Target, a DUF952 domain protein from Basidiomycota: MSEKQPAPSTINYVYKIVTASSVNPRYTFPRPIPASHVFALSELEANDGFIHLSTAGQLSGTLNRFFKDDPQVVLLKCDYKRLSGWKVVKWEPASNGANFPHLYAQLEGENVESFKDLVKGQGETSWDAALQRARQEGWLQD

Starting binder, a nanobody (VHH) of 113 residues: EVQLVESGGGVVQPGGSLRLSCVASRIIDSGNIRAWYRQTPGNQRDWLATIFFGGQAVYADSVKGRFTVSRDNAKNTVYLQMNSLRPEDTALYYCRDPAYDYWGQGTLVTVSS

Computed backbone of the complex, before any changes:
């Protein structure tokens, strides 16, 4: 019943989708990011008790479902082996049966390898083209 | 193998205050995340507040401004300070570790009108 998906040992990066500060200033963070910076939780994450992360392949579904009306987001890129080596990451099913990485700890600046402002282009009704551009640039990696 | 133990419940008049505690039996789980819930008979548990190891806390709208969660990481203890209590706050209060889905047995708070 579960969808086929990569084993955690084959994943190099996981991503946090952050609401752009232009949409909600609560999610503003310093640039460059201090190692000790603690990223703000959403109300959903506080209620769930974990931070929602995505693989590169999961970003399209998540962005198009939950961020489709946002003109931009920020993606925080995290080295999965370093993150999961000292913070609890569990792969747990979402409502569609696919397993998503859940971080049961604070996300801090030292966990973030780099970030990208992801912007939908003029006339784009989904995130797919923006994600493809990030892959073509070599930034968005599995 | 880890137990969460809530304490500090009791009977209090409307407008009163109580401080609940939640102690974990072992430090080895680090206590990265703790959450408070409450439950009345016949209803699901309602989320109240979550606190992370570094102290970031988030509250449900129903308790914001009246309840404060805090933690003492050296004692592996989290606290729920409840002020301006109302009869509607009468419930069994639970502490949870969401990473391992550990729950305490609960501590009863009764706000008598």
């Amino acid at each position: 019943m579960s969808e086929k998906q990569p084993a955690p040992s084959t994943i190099n990066y996981v991503y946090k989708i952050v609401t752009a500060s232009s949409v909600n200033p609560r999610y503003t963070f310093p640039r460059p990011i201090p190692a000790s910076h603690v990223f703000a939780l959403s109300e959903l994450e506080a209620n769930d008790g974990f931070i929602h992360l995505s693989t590169a392949g999961q970003l399209s579904g998540t962005l198009n479902r939950f961020f489709k009306d946002d003109p931009q987001v920020v993606l925080l890129k995290c080295d999965y082996k370093r993150l999961s080596g000292w913070k609890v990451v569990k792969w747990e099913p979402a409502s569609n049966g696919a397993n998503f990485p859940h971080l049961y700890a604070q996300l801090e600046g030292e966990n973030v390898e780099s970030f990208k402002d992801l912007v939908k282009g003029q006339g784009e009704t989904s995130w797919d083209a923006a994600l493809q551009r990030a892959r073509q640039e070599g930034w968005l990696q599995d | 193998e880890v137990q969460l133990v809530e304490s500090g419940g009791g009977v209090v008049q409307p407008g009163g205050s109580l401080r609940l505690s939640c102690v974990a039996s072992r430090i080895i789980d680090s206590g990265n995340i703790r959450a408070w819930y409450r439950q009345t008979p016949g209803n699901q548990r309602d989320w109240l507040a979550t606190i992370f190891f570094g102290g970031q806390a988030v509250y449900a709208d129903s308790v914001k401004g009246r309840f404060t969660v805090s933690r003492d990481n050296a004692k592996n203890t989290v606290y729920l300070q409840m002020n301006s209590l109302r009869p509607e706050d009468t419930a069994l209060y639970y502490c949870r570790d969401p990473a391992y889905d550990y729950w305490g047995q609960g501590t009863l708070v009764t706000v008598s009108s």

The site on the target is made largely of loops, including Arg26, Val38 to Leu41, Gly49, Phe50 and Tyr104 to Gln106. Ala46 to Asp48 are helical, while Lys90 and Leu103 lie in strands. Residues are numbered sequentially along each chain, without an antibody numbering scheme.

All structures and outcomes here are computed, and none is measured. The starting nanobody, for which no reliable binding position emerges, serves as the initial running best.

## Candidate 1

Binder Val58, in CDR2, has no contacts that can be assigned. Does changing valine 58 to methionine make the nanobody stickier to the target?

Prediction: No, it is expected to be about equally sticky. Its placement remains uncertain, so no contacts explain the result. The starting design stays the running best.

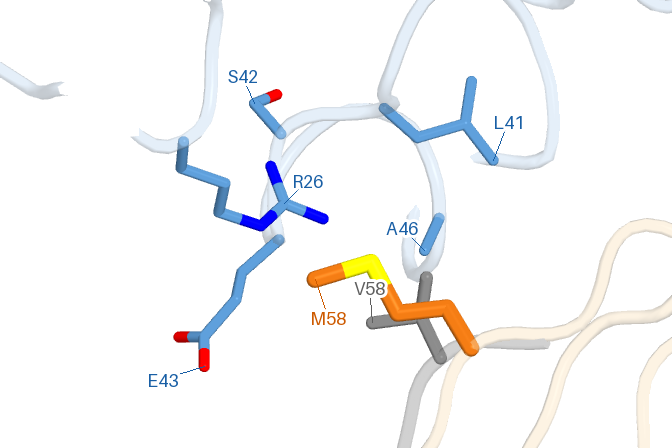
Valine 58 to methionine, with the old side chain gray, the new one orange and target Arg26, Leu41, Ser42, Glu43 and Ala46 blue. Each close-up shows one of several predicted models, with close polar atoms joined by dashes; the text goes by what most predictions agree on, which may be fewer bonds.

## Candidate 2

Binder Thr50, also in CDR2, likewise has no assignable contacts. Might threonine 50 to valine, together with valine 58 to methionine, make a weaker binder?

Prediction: Not weaker; far stronger, in fact, as modelled. The nanobody now has a defined pose, with Val50 against target Ala46 and Met58 against target Leu41, Ser42, Glu43 and Ala46. Since methionine alone makes no difference, Val50 matters, either by itself or in partnership. Exchanging a hydroxyl for a methyl probably suits the nonpolar alanine opposite. Both substitutions carry forward.

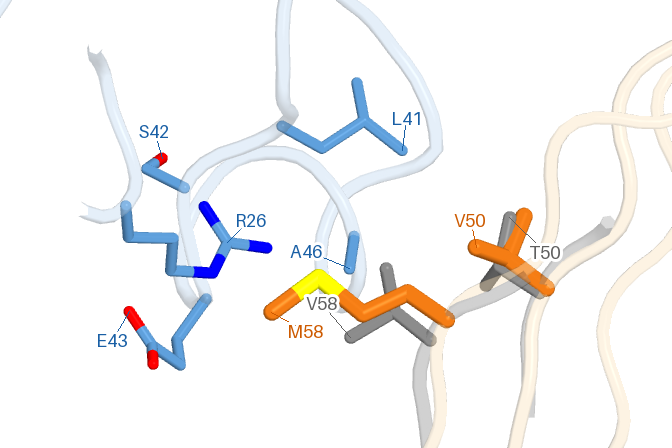
Threonine 50 to valine and valine 58 to methionine, with target Leu41, Ser42, Glu43 and Ala46.

## Candidate 3

Binder Asn32, in CDR1, makes no consistent contact. Ala99, in CDR3, touches target Tyr104 and hydrogen-bonds through its backbone to target Lys90. How do asparagine 32 to aspartate and alanine 99 to phenylalanine together affect the bound state?

Prediction: The modelled bound state is greatly destabilised, and the pose becomes uncertain. The added charge, the added bulk or both could be responsible. Neither substitution is kept.

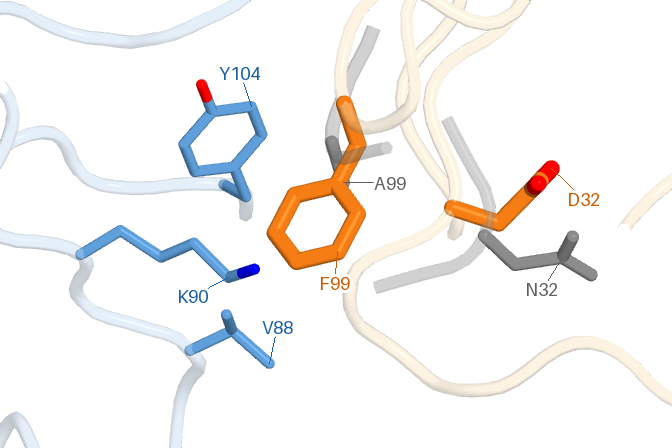
Asparagine 32 to aspartate and alanine 99 to phenylalanine, with target Val88, Lys90 and Tyr104.

## Candidate 4

Binder Phe52, in CDR2, rests against target Leu41, Ala105 and Gln106. Does phenylalanine 52 to histidine make the nanobody stickier?

Prediction: No, it is computed to be far less sticky, with no dependable pose. A smaller, more polar ring probably makes a poor partner for the target's leucine and alanine. Phe52 stays.

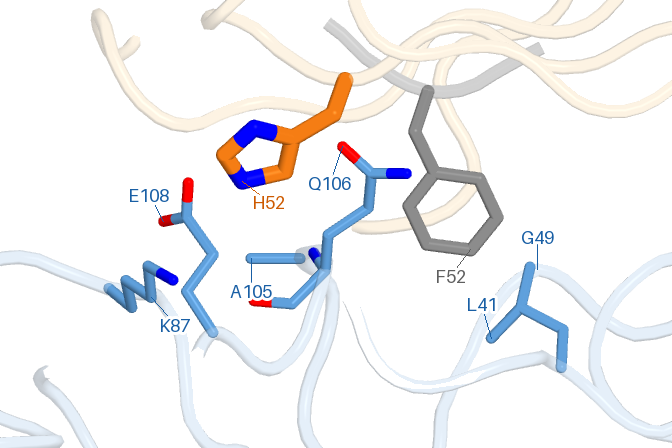
Phenylalanine 52 to histidine, with target Leu41, Gly49, Ala105 and Gln106.

## Candidate 5

Binder Ala99 still meets target Lys90 and Tyr104. Would alanine 99 to tryptophan, on its own, weaken binding?

Prediction: Yes, predicted binding is far weaker, and the nanobody cannot be placed reliably. There may be no room for a large ring where the CDR3 backbone approaches the target. That could also explain candidate 3, though it does not clear the aspartate there. Ala99 is retained.

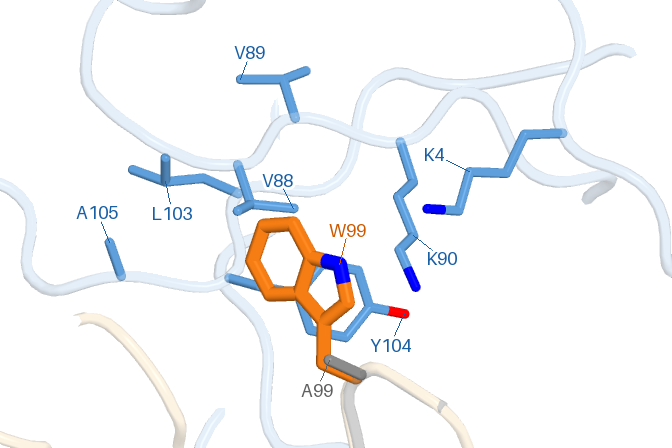
Alanine 99 to tryptophan, laid onto the earlier design's pose, with target Val88, Lys90, Leu103 and Tyr104.

## Candidate 6

Binder Met58 lies along target Leu41, Ser42, Glu43 and Ala46. How would you characterise the impact of methionine 58 to aspartate on the bound state?

Prediction: The computed bound state is greatly stabilised. Asp58 keeps the contact with target Ala46 and forms a salt bridge with target Arg26. The charge pairing plausibly outweighs both the reduced packing and a lost hydrogen bond from binder Tyr37 to the backbone of target Asn47. Asp58 joins Val50 in the running best.

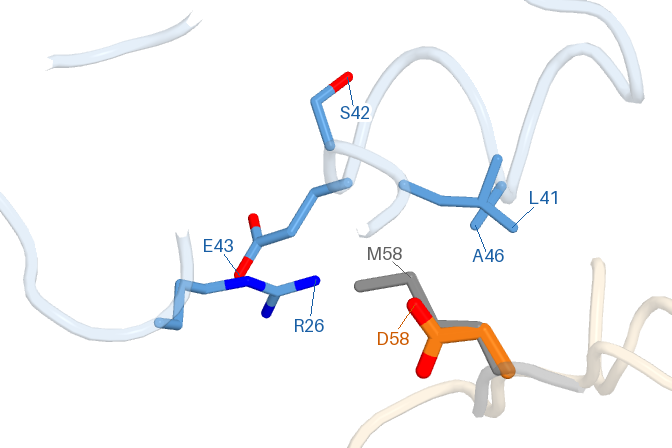
Methionine 58 to aspartate, with target Arg26, Leu41, Glu43 and Ala46.

## Candidate 7

Binder Ile33, in CDR1, leans on target Tyr104. Does isoleucine 33 to phenylalanine give a stickier nanobody?

Prediction: No, it is expected to be much less sticky, and no clear pose survives. Aromatic rings can pack well together, but this position probably lacks the space for one. The running best is unchanged.

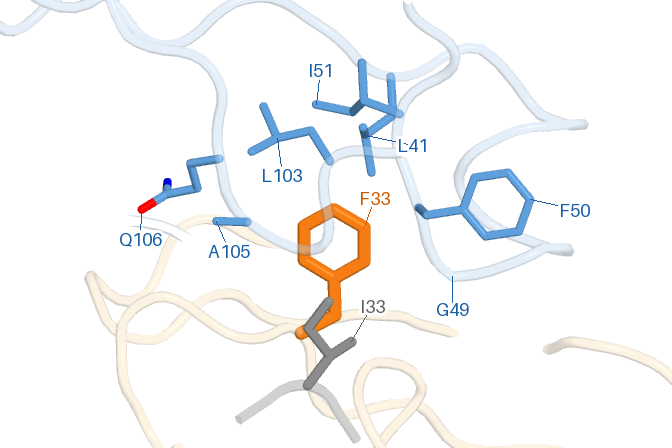
Isoleucine 33 to phenylalanine, with target Gly49, Phe50, Ile51 and Leu103.

## Candidate 8

With binder Ile33 still against target Tyr104, might isoleucine 33 to valine make a weaker binder?

Prediction: No, it is modelled as stronger. Val33 touches target Gly49 as well as Tyr104, and binder Phe52 gains both of those contacts. Removing one carbon seems to let the surfaces fit more closely.

The gain comes despite losing binder Gly54's backbone hydrogen bond to target Gln106 and binder Asp58's salt bridge, so that bridge may not fully explain aspartate's advantage. Val33 carries forward.

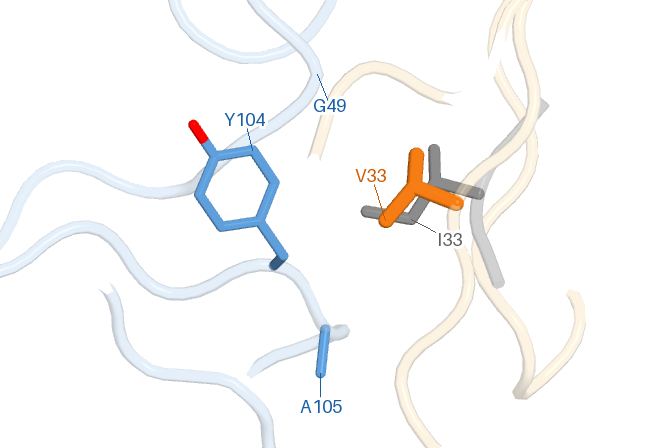
Isoleucine 33 to valine, with target Gly49, Tyr104 and Ala105.

## Candidate 9

Binder Val33 contacts target Gly49 and Tyr104, while binder Ala99 contacts target Lys90 and Tyr104. What do valine 33 to asparagine and alanine 99 to proline do to the bound state?

Prediction: It is strongly destabilised in the model, and the pose shifts. Both new residues touch target Tyr104, and Asn33 hydrogen-bonds to the backbone of target Gly49, but the bond to Lys90 disappears. Binder Trp47 loses target Asn47, and binder Phe52 loses target Tyr104 and Gln106. Asparagine's polarity or proline's constrained backbone could be the cause, and the two cannot be separated here. Both are discarded.

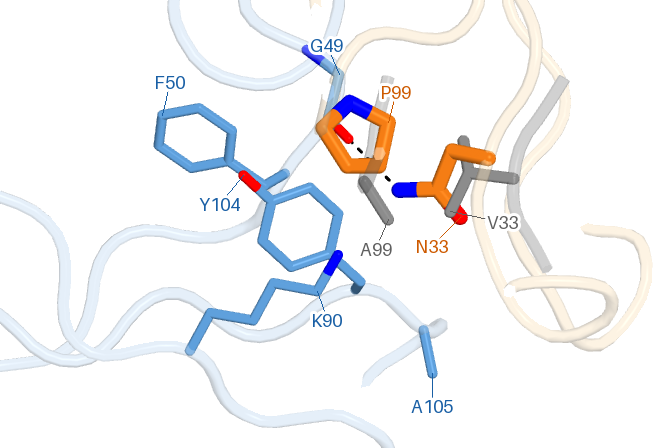
Valine 33 to asparagine and alanine 99 to proline, with target Gly49, Lys90 and Tyr104.

## Candidate 10

Binder Gln56, in CDR2, lies against target Val38, Leu41 and Gln106. It hydrogen-bonds to the backbone of target Phe39 and, through its own backbone, to Gln106. Does glutamine 56 to leucine make the nanobody stickier?

Prediction: No, it is computed to be about equally sticky. Leu56 keeps all these contacts except the bond to Phe39, suggesting that reach and packing matter more than the amide. Elsewhere, binder Asp58 regains its salt bridge and binder Phe52 loses target Gly49. Gln56 stays.

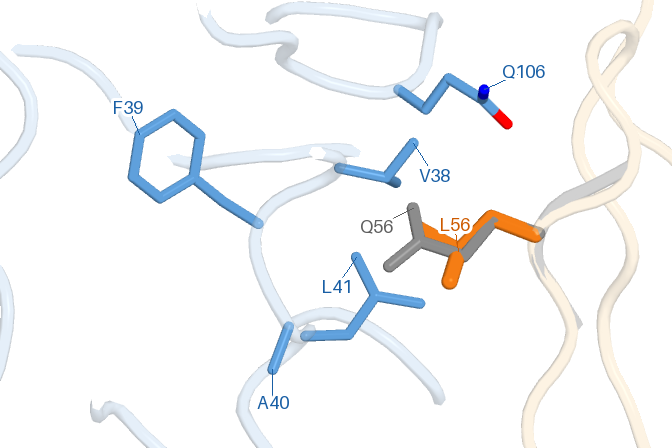
Glutamine 56 to leucine, with target Val38, Phe39, Leu41 and Gln106.

## Candidate 11

Binder Gln56 spans target Val38, Phe39, Leu41 and Gln106. Would glutamine 56 to serine make a weaker binder?

Prediction: Yes, a far weaker one is expected. Ser56 keeps its packing and backbone bond with target Gln106 but is apparently too short to reach the others. Binder Gly55 also loses its backbone bond to Gln106, and binder Phe52 loses target Gly49. The return of binder Asp58's salt bridge does not compensate, and serine is dropped.

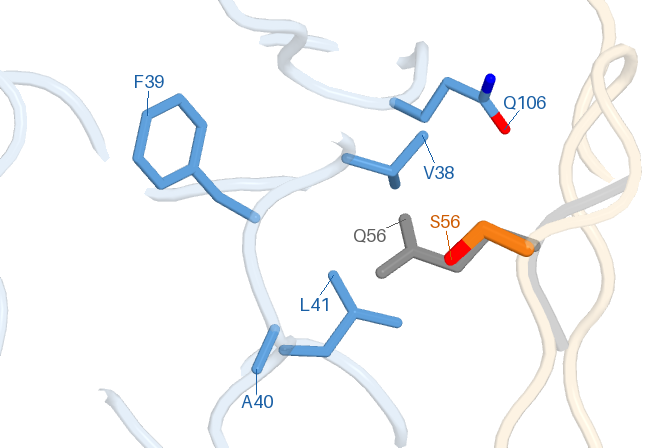
Glutamine 56 to serine, with target Val38, Phe39, Leu41 and Gln106.

## Candidate 12

Starting from the same contacts of binder Gln56, how does glutamine 56 to threonine affect the bound state?

Prediction: The modelled bound state is greatly destabilised. Thr56 retains target Leu41 and Gln106, even adding a hydrogen bond to the latter, but misses Val38 and Phe39. Binder Gly55 again loses its bond, while binder Phe52 gains target Phe50. Glutamine and leucine both reach target Val38, whereas serine and threonine do not, which points to side-chain length. Gln56 is retained.

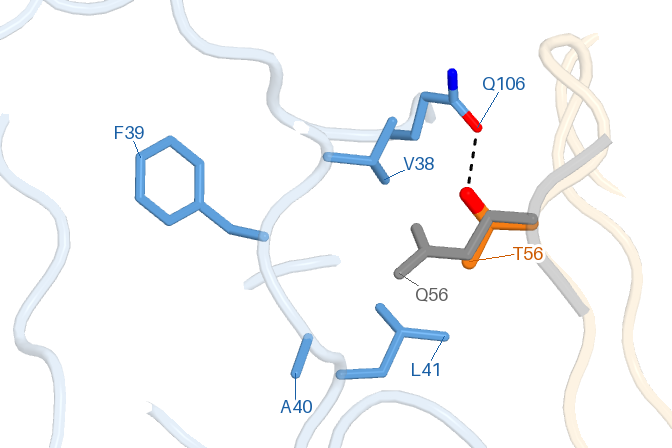
Glutamine 56 to threonine, with target Val38, Phe39, Leu41 and Gln106.

## Candidate 13

Binder Gly54, in CDR2, only grazes target Gln106. Does glycine 54 to glutamine make the nanobody stickier?

Prediction: No, predicted stickiness is about the same. Gln54 packs against target Gln106, binder Phe52 gains target Phe50, and binder Asp58 pairs with target Arg26, while binder Gly55 loses its bond to Gln106. These changes may cancel out or simply matter little. The running best keeps Gly54.

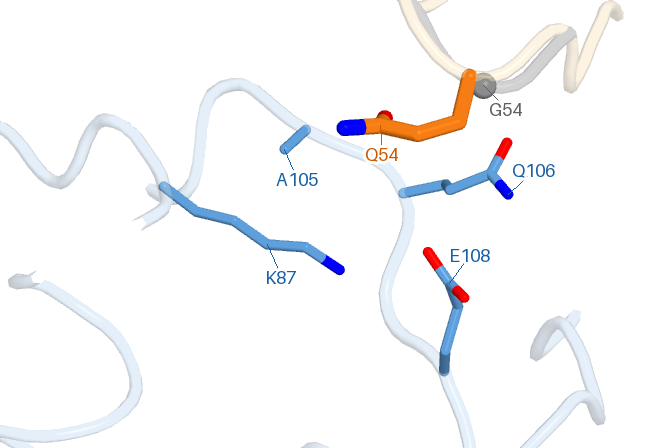
Glycine 54 to glutamine, with target Lys87, Ala105, Gln106 and Glu108.

## Candidate 14

Binder Tyr100, in CDR3, makes only glancing contact with target Lys90. Might tyrosine 100 to histidine weaken binding?

Prediction: Not weaker, just about equivalent in the model. His100 brushes the same lysine, and the position is probably too peripheral for this exchange to matter. Tyr100 stays.

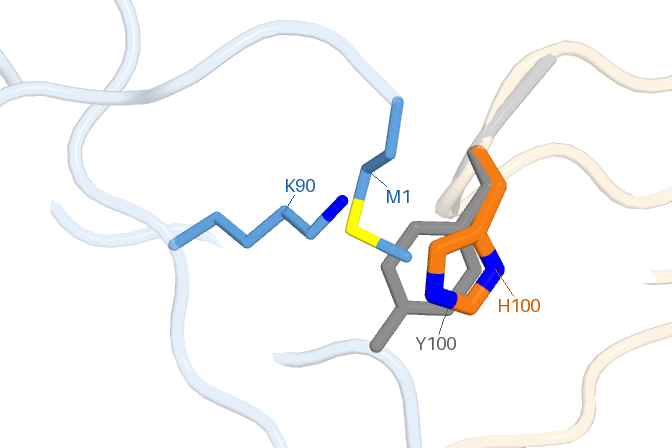
Tyrosine 100 to histidine, with target Met1 and Lys90.

## Candidate 15

Binder Phe52 now sits among target Leu41, Gly49, Tyr104, Ala105 and Gln106. What is the impact of phenylalanine 52 to leucine on the bound state?

Prediction: The computed bound state is destabilised. Leu52 keeps target Leu41, Ala105 and Gln106 and adds Ile51, but loses Gly49 and Tyr104. Binder Phe53 picks up target Lys87 and Ala105 and a backbone-to-backbone bond with Gln106, without making up the difference. Unlike histidine, leucine preserves a defined pose, suggesting that nonpolar character helps but the phenyl ring fits better. Phe52 is retained.

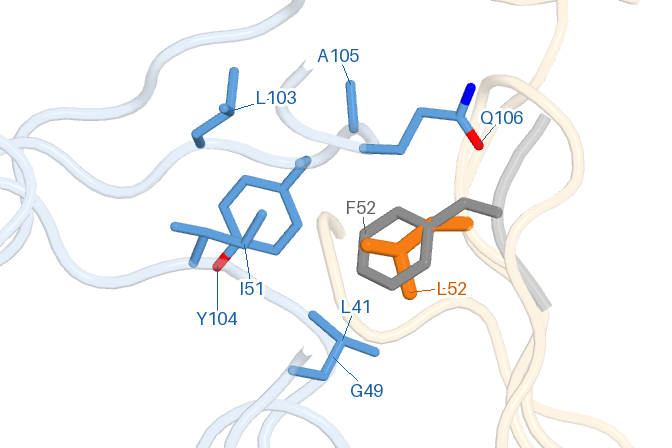
Phenylalanine 52 to leucine, with target Leu41, Gly49, Ile51, Tyr104 and Ala105.

## Candidate 16

In the running best, binder Asp58 touches target Ala46. Does aspartate 58 to tyrosine make the nanobody stickier?

Prediction: No, it is expected to be far less sticky. Tyr58 meets target Leu41 and Ala46 and hydrogen-bonds to the Leu41 backbone, and binder Gly54 regains its bond to target Gln106. However, binder Phe52 loses target Gly49 and Tyr104, and binder Gln56 loses target Leu41. Like methionine, tyrosine may be too bulky here, and it offers no negative charge near target Arg26. Asp58 stays.

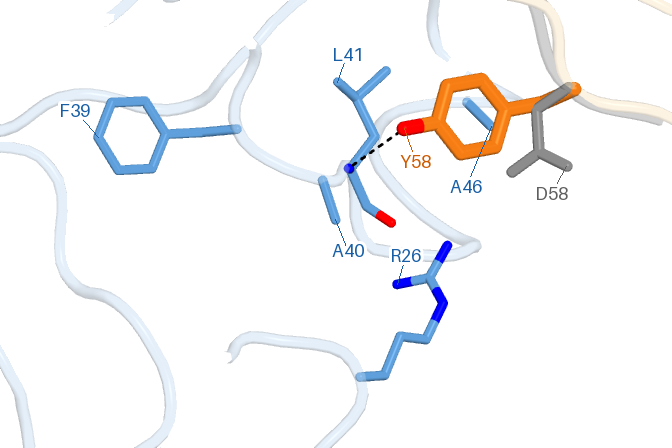
Aspartate 58 to tyrosine, with target Arg26, Leu41 and Ala46.

## The overall best

Candidate 8 is the overall best, predicted to bind far better than the start and with a confidently modelled interface. Its net substitutions are isoleucine 33 to valine, threonine 50 to valine and valine 58 to aspartate.

Final sequence: EVQLVESGGGVVQPGGSLRLSCVASRIIDSGNVRAWYRQTPGNQRDWLAVIFFGGQADYADSVKGRFTVSRDNAKNTVYLQMNSLRPEDTALYYCRDPAYDYWGQGTLVTVSS

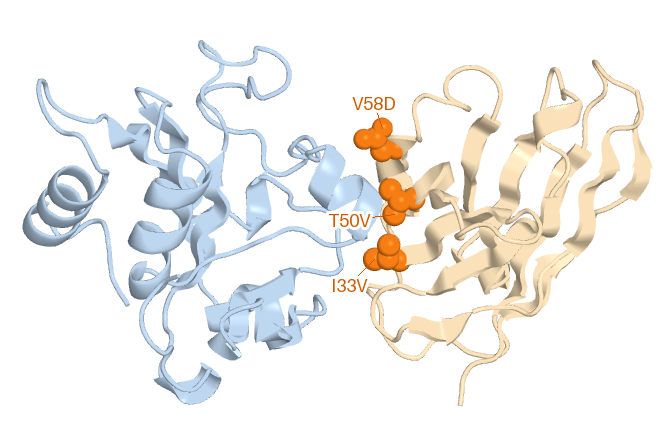
The whole final complex, with the target pale blue, the binder pale orange and the side chains that differ from the start as orange spheres.

## What this target wants

The predictions favor an interface carried mainly by CDR2. They call for phenylalanine at binder position 52, between target Leu41, Gly49 and the Tyr104 to Gln106 loop, and for glutamine or leucine at 56, long enough to reach target Val38. Beside target Ala46 they favor nonpolar valine at binder position 50 and small, acidic aspartate at 58, although its salt bridge comes and goes.

Outside CDR2, they favor compact binder residues against target Tyr104: valine at 33 and alanine at 99, whose backbone bonds to target Lys90. Binder Trp47, Gly55 and Pro98 also make contact but are untested, while positions 54 and 100 tolerate the substitutions tried.

The predictions argue against aromatic bulk at binder positions 33, 58 and 99, histidine or leucine at 52, and short side chains at 56. An extra hydrogen bond appears to be a poor trade when it costs the packing around binder Phe52 and Gln56.